# An antibody interface on a Marinovum algicola nuclease

A tyrosine in a loop of the Marinovum algicola nuclease lies near a helix rich in arginines, offering an antibody both an aromatic ring and a patch of positive charge. The binder here is an antibody Fv, altered in successive rounds. All structures and binding outcomes below come from a predictive model rather than from measurement.

Target sequence, possibly a single domain: MNARKTILMTALTLCAGLPVAAAETLRGEIWAYVHPDDGYAEALDSVRVADQRVRLANIDNVQMSDRDARRALRAIDNSIGGKPAVCRITHIDGKGRLNGTCKIGQWDVGDILVKAGYAFHR

Starting Fv: VH: QVQLVQSGAEVKKPGASVKVSCKASGYTFTDYYIHWVRQAPGQGLEWIGEFDPDDSDTNYNEKFKSKATMTVDTSTNTAYMELSSLRSEDTAVYYCASQPQNSIFNPLDYWGQGTLVTVSS VL: DIQMTQSPSSLSASVGDRVTITCSASSSAGFLYWYQQKPGKAPKLLIYDTSSLESGVPSRFSGSGSGTDYTFTISSLQPEDIATYYCQQSRAFKFTFGQGTKVEIK

Binder residues are marked HC (heavy chain) or LC (light chain), and unmarked residues belong to the target. Numbering runs sequentially along each chain instead of following an antibody scheme. Each round is compared with the working design, the best one so far.

## The heavy chain and the arginine-rich helix

Round 1 makes the changes HC Asp57Gln/Asn102His. HC Asp57, in CDR-H2, rests against Arg67 and forms salt bridges with Arg67 and Arg70, while HC Asn102, in CDR-H3, only grazes Asn78 and Ser79. The pair is predicted to weaken binding and is dropped. The model cannot place the variant reliably, and the effects of the two changes cannot be separated.

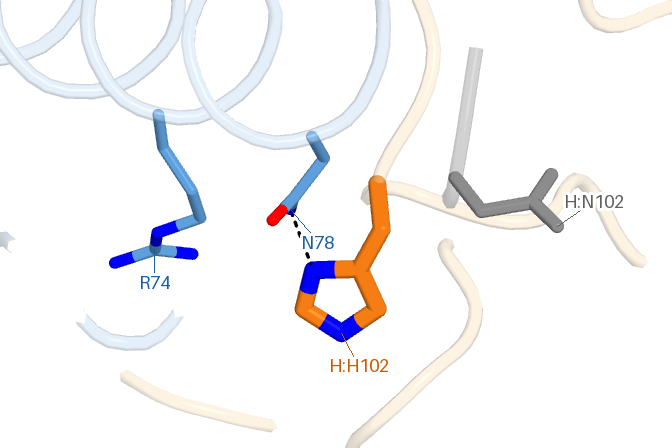
HC Asn102His is shown near target Arg74 and Asn78, with the old side chain in gray, the new one in orange and target residues in blue. Each close-up shows one of several predicted models, with close polar atoms joined by dashes; only those that persist from model to model count as bonds in the text.

Round 2 combines HC Thr58Ala with LC Gly30Ala. The threonine has no lasting contact with the target, and the glycine, in CDR-L1, just brushes Lys115. Predicted binding diminishes sharply, so the starting design stays. No dependable pose emerges, and such sparse contacts do not explain the loss. Either change might disturb a loop's shape, since glycine permits unusual backbone angles and threonine favors an extended backbone.

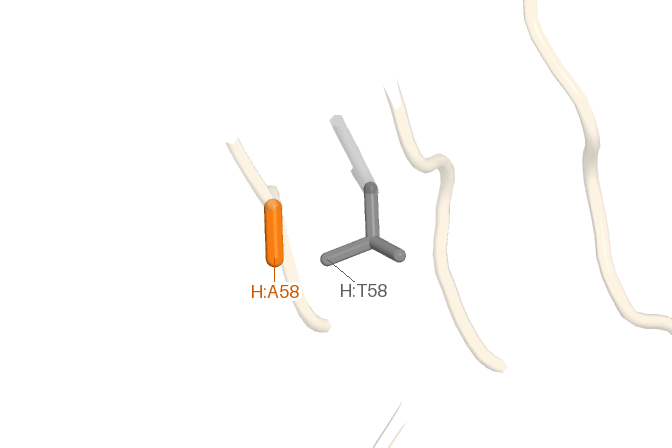
HC Thr58Ala is shown with no target residue close enough to draw.

In round 3, HC Asp57Tyr alone replaces the aspartate that pairs with Arg67 and Arg70. Binding is predicted to stay about the same, and the change is not kept. The tyrosine lies against Arg67 and Arg71 and hydrogen bonds to Asp68, while HC Tyr33 gains contact with Arg71. Aromatic rings pack well against arginine, so these contacts plausibly offset the lost salt bridges.

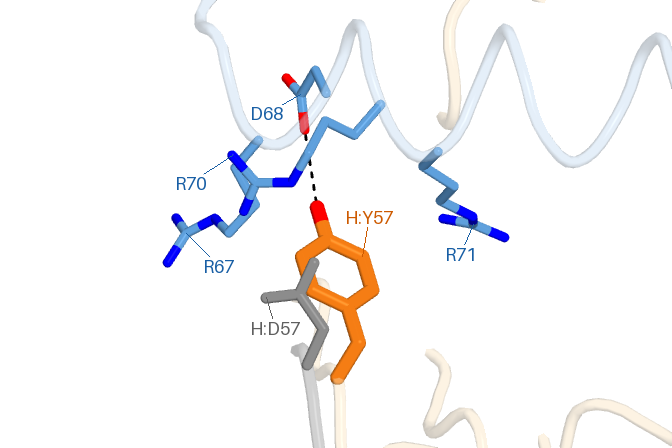
HC Asp57Tyr is shown among target Arg67, Asp68, Arg70 and Arg71.

## The light chain and the surface around Tyr118

Round 4 tests HC Asp54Glu with LC Arg91Thr. The aspartate makes only glancing contact with Arg74. The arginine, in CDR-L3, lies against Gly117 and hydrogen bonds to the backbone of Val114. Together the changes are predicted to weaken binding and are set aside. The variant has no trustworthy pose. Threonine may be too short to stand in for arginine, although the glutamate could also be responsible.

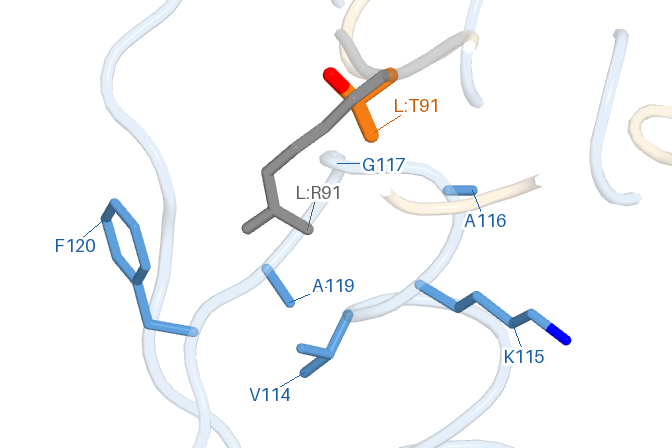
LC Arg91Thr is shown beside the target stretch from Val114 to Phe120.

Round 5 introduces LC Phe93Leu. This CDR-L3 ring nestles against Asp68, Arg71 and Ala72 of the helix and also against Tyr118. The change is predicted to diminish binding greatly and is discarded. The model finds no convincing placement for the variant. Leucine is hydrophobic too, so the likely problem is shape: a smaller, branched side chain cannot span helix and loop as a flat ring does.

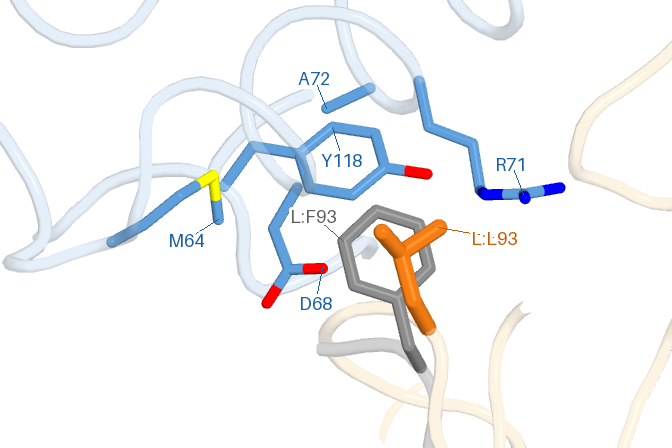
LC Phe93Leu is shown with target Met64, Asp68, Arg71, Ala72 and Tyr118.

Round 6 brings LC Ser52Asn/Phe95Tyr, in CDR-L2 and CDR-L3 respectively. Neither original residue touches the target consistently. The pair is predicted to strengthen binding and enters the working design. The new side chains make no lasting contact either, but HC Ile104 now packs against Ile112 and gives up its backbone hydrogen bond to Ser79. An indirect adjustment of the loops is possible, though neither change can be credited alone.

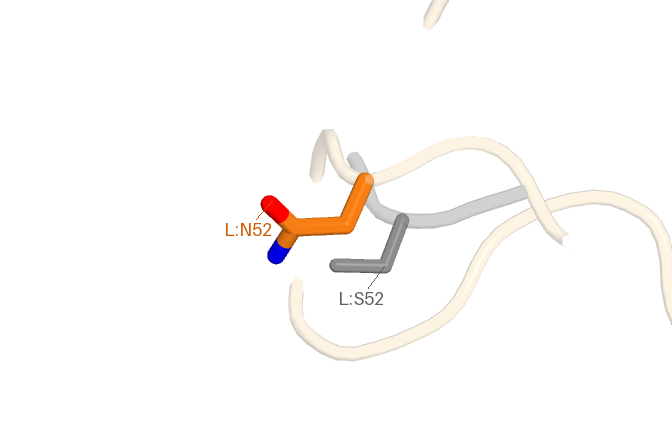
LC Ser52Asn is shown with no target residue within drawing range.

Round 7 applies LC Asp49Thr/Phe93Ile. The CDR-L2 aspartate forms a salt bridge with Lys115, and the phenylalanine sits between the helix and Tyr118. Binding is predicted to weaken severely, and both changes are abandoned. There is no reliable pose to inspect. Losing the ring could suffice, given round 5, so the value of the salt bridge remains unknown.

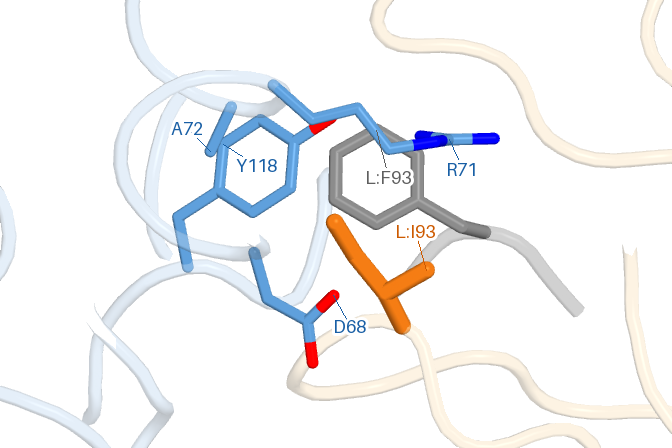
LC Phe93Ile is shown with target Asp68, Arg71, Ala72 and Tyr118.

The change in round 8 is LC Ala92Leu. The alanine touches Gly117, and its backbone hydrogen bonds to that of Ala116. Leucine is predicted to boost binding and is carried forward. It preserves both interactions and also reaches Tyr118. Elsewhere, HC Gln101 gains a backbone hydrogen bond with Ser79, while LC Arg91 loses its bond to Val114. The larger hydrophobic side chain probably helps by covering surface that alanine leaves open.

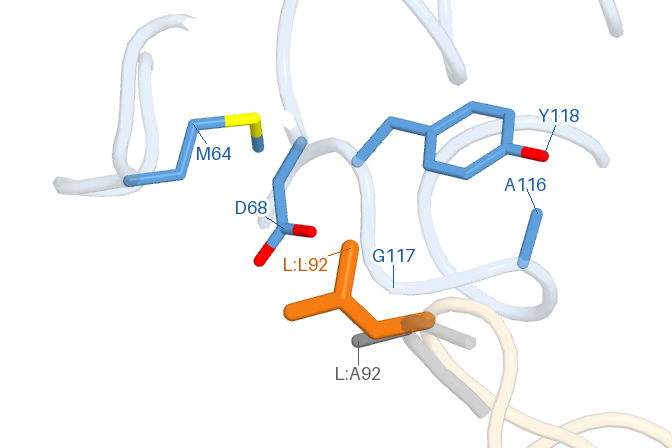
LC Ala92Leu is shown with target Met64, Asp68, Ala116, Gly117 and Tyr118.

Round 9 pairs HC Tyr32His with LC Ser90Tyr. The CDR-H1 tyrosine has no persistent target contact, and the CDR-L3 serine only skims Lys115. This combination is predicted to strengthen binding and becomes the working design. LC Tyr90 packs against Ala116 and hydrogen bonds to Tyr118, and HC Asn102 gains a backbone hydrogen bond to Lys83. HC His32 stays out of contact. The new tyrosine, offering both a ring and a hydroxyl, is the likelier contributor, but it is not tested alone.

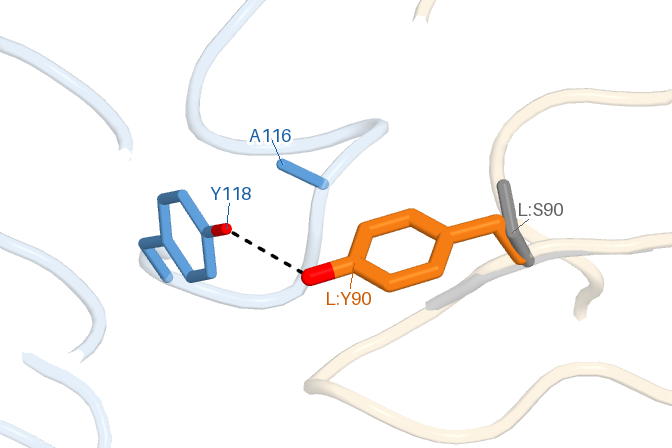
LC Ser90Tyr is shown beside target Ala116 and Tyr118.

In round 10, LC Phe93Lys puts a charged chain in place of the ring that contacts Asp68, Arg71, Ala72 and Tyr118. The prediction is for diminished binding, so phenylalanine stays. Lysine makes only faint contact with Ala75 and Tyr118. LC Tyr90 loses its hydrogen bond to Tyr118, although HC Ser103 gains a backbone bond to Ser79. Like leucine and isoleucine, lysine lacks a broad, flat face, which seems to be what this site favors.

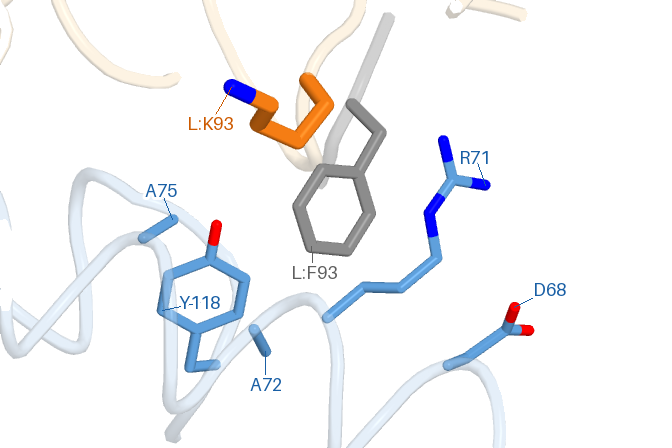
LC Phe93Lys is shown with target Asp68, Arg71, Ala72, Ala75 and Tyr118.

## Contacts near Arg74 and Lys115

Round 11 joins HC Asp55Gln to LC Gly30Gln. The CDR-H2 aspartate packs against Arg74 and forms a salt bridge with it, while the glycine lightly touches Lys115. A large weakening of binding is predicted, and the pair is rejected. The model cannot settle on a pose. The lost charge, the replaced glycine or both could be the cause.

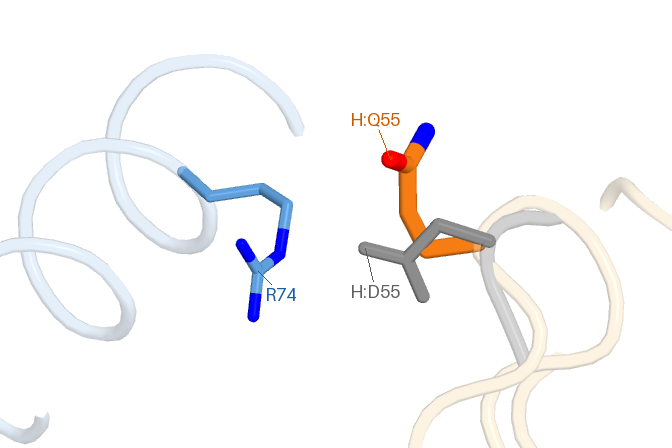
HC Asp55Gln is shown near target Arg74, with the variant laid onto the earlier design's pose.

Round 12 makes HC Asp55Gln by itself, again replacing the charged partner of Arg74. Predicted binding is essentially unchanged, and the working design keeps its aspartate. Glutamine still packs against Arg74 without a salt bridge, so that charge pair appears dispensable. This points to LC Gly30Gln as the main problem in round 11 and fits round 2, where the glycine is also replaced. CDR-L1 may need its flexibility or small size.

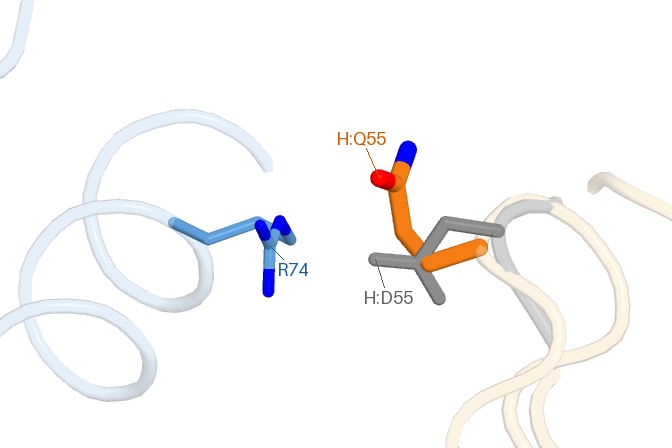
HC Asp55Gln is shown beside target Arg74.

## Packing at Arg71, Trp107 and Gly117

Round 13 tries HC Asn59Ser/Phe105Trp. The CDR-H2 asparagine rests on Arg71, and the CDR-H3 phenylalanine on Trp107. These changes are predicted to diminish binding and are not adopted. The shorter serine hardly reaches Arg71, and the bulkier tryptophan packs against Ile112 instead of Trp107. Either loss of packing could account for the result.

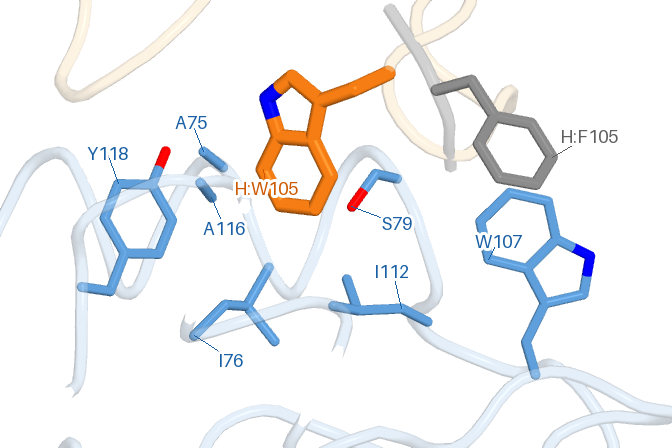
HC Phe105Trp is shown among target residues including Ser79, Trp107, Ile112 and Tyr118.

Round 14 combines HC Asn59Phe with LC Arg91Lys, at residues that lie against Arg71 and Gly117 respectively. Binding is predicted to hold roughly steady, and the working design stands. Both replacements keep those contacts, although LC Leu92 loses its packing on Gly117. Each position may accept another side chain with enough reach, unless opposing effects cancel.

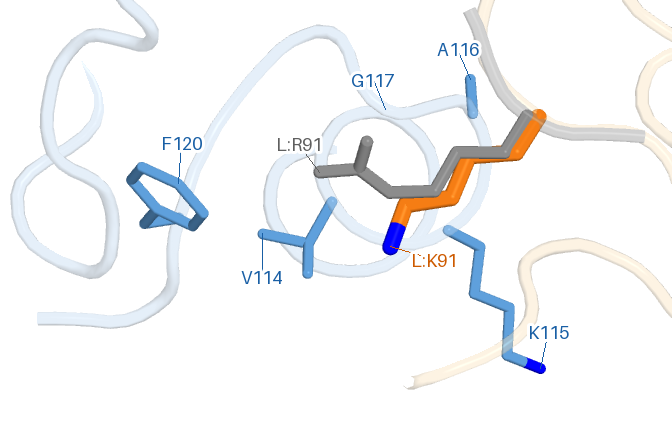
LC Arg91Lys is shown beside target Val114, Lys115, Ala116, Gly117 and Phe120.

## The assembled interface

The best design overall comes from round 9 and carries HC Tyr32His and LC Ser52Asn/Ser90Tyr/Ala92Leu/Phe95Tyr. It is predicted to bind far more strongly than the starting Fv, and its interface is modelled with confidence.

Final Fv: VH: QVQLVQSGAEVKKPGASVKVSCKASGYTFTDHYIHWVRQAPGQGLEWIGEFDPDDSDTNYNEKFKSKATMTVDTSTNTAYMELSSLRSEDTAVYYCASQPQNSIFNPLDYWGQGTLVTVSS VL: DIQMTQSPSSLSASVGDRVTITCSASSSAGFLYWYQQKPGKAPKLLIYDTSNLESGVPSRFSGSGSGTDYTFTISSLQPEDIATYYCQQYRLFKYTFGQGTKVEIK

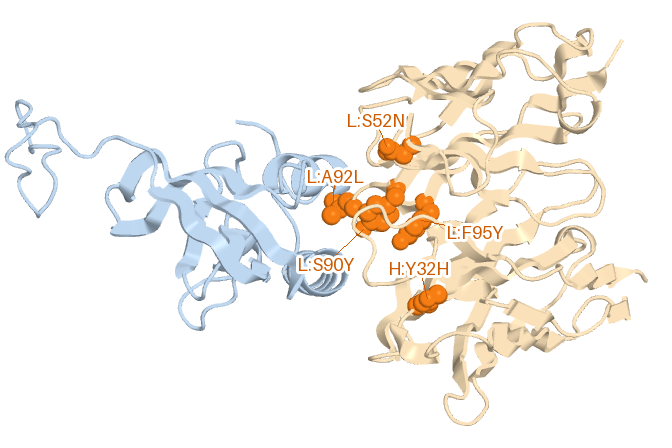
The final complex is shown with the target in pale blue, the binder in pale orange and side chains that differ from the start as orange spheres.

## What the target wants from a binder

The predictions favor close packing by CDR-L3 around Ala116, Gly117 and Tyr118. The clearest preferences are a phenylalanine ring at LC 93, bridging Tyr118 and the helix, and leucine over alanine at LC 92. Tyrosine at LC 90 and a long side chain at LC 91 also suit this surface, on evidence from paired changes. Nearby, LC Phe31 covers Lys115 and Ala116, and LC Asp49 pairs with Lys115.

In the final model, HC Ile104 and HC Phe105 supply hydrophobic contact around Trp107 and Ile112, while HC Tyr33 and HC Gln101 hydrogen bond to Asn78. HC Asp55 and HC Asp57 pair with Arg74 and Arg71, yet each has given way to a neutral residue that still packs against arginine, at little predicted cost.

The predictions argue most clearly against removing the ring at LC 93 and, less directly, against replacing LC Gly30. Shortening HC 59 or LC 91 and enlarging HC 105 also call for caution, although each is tested only alongside another change.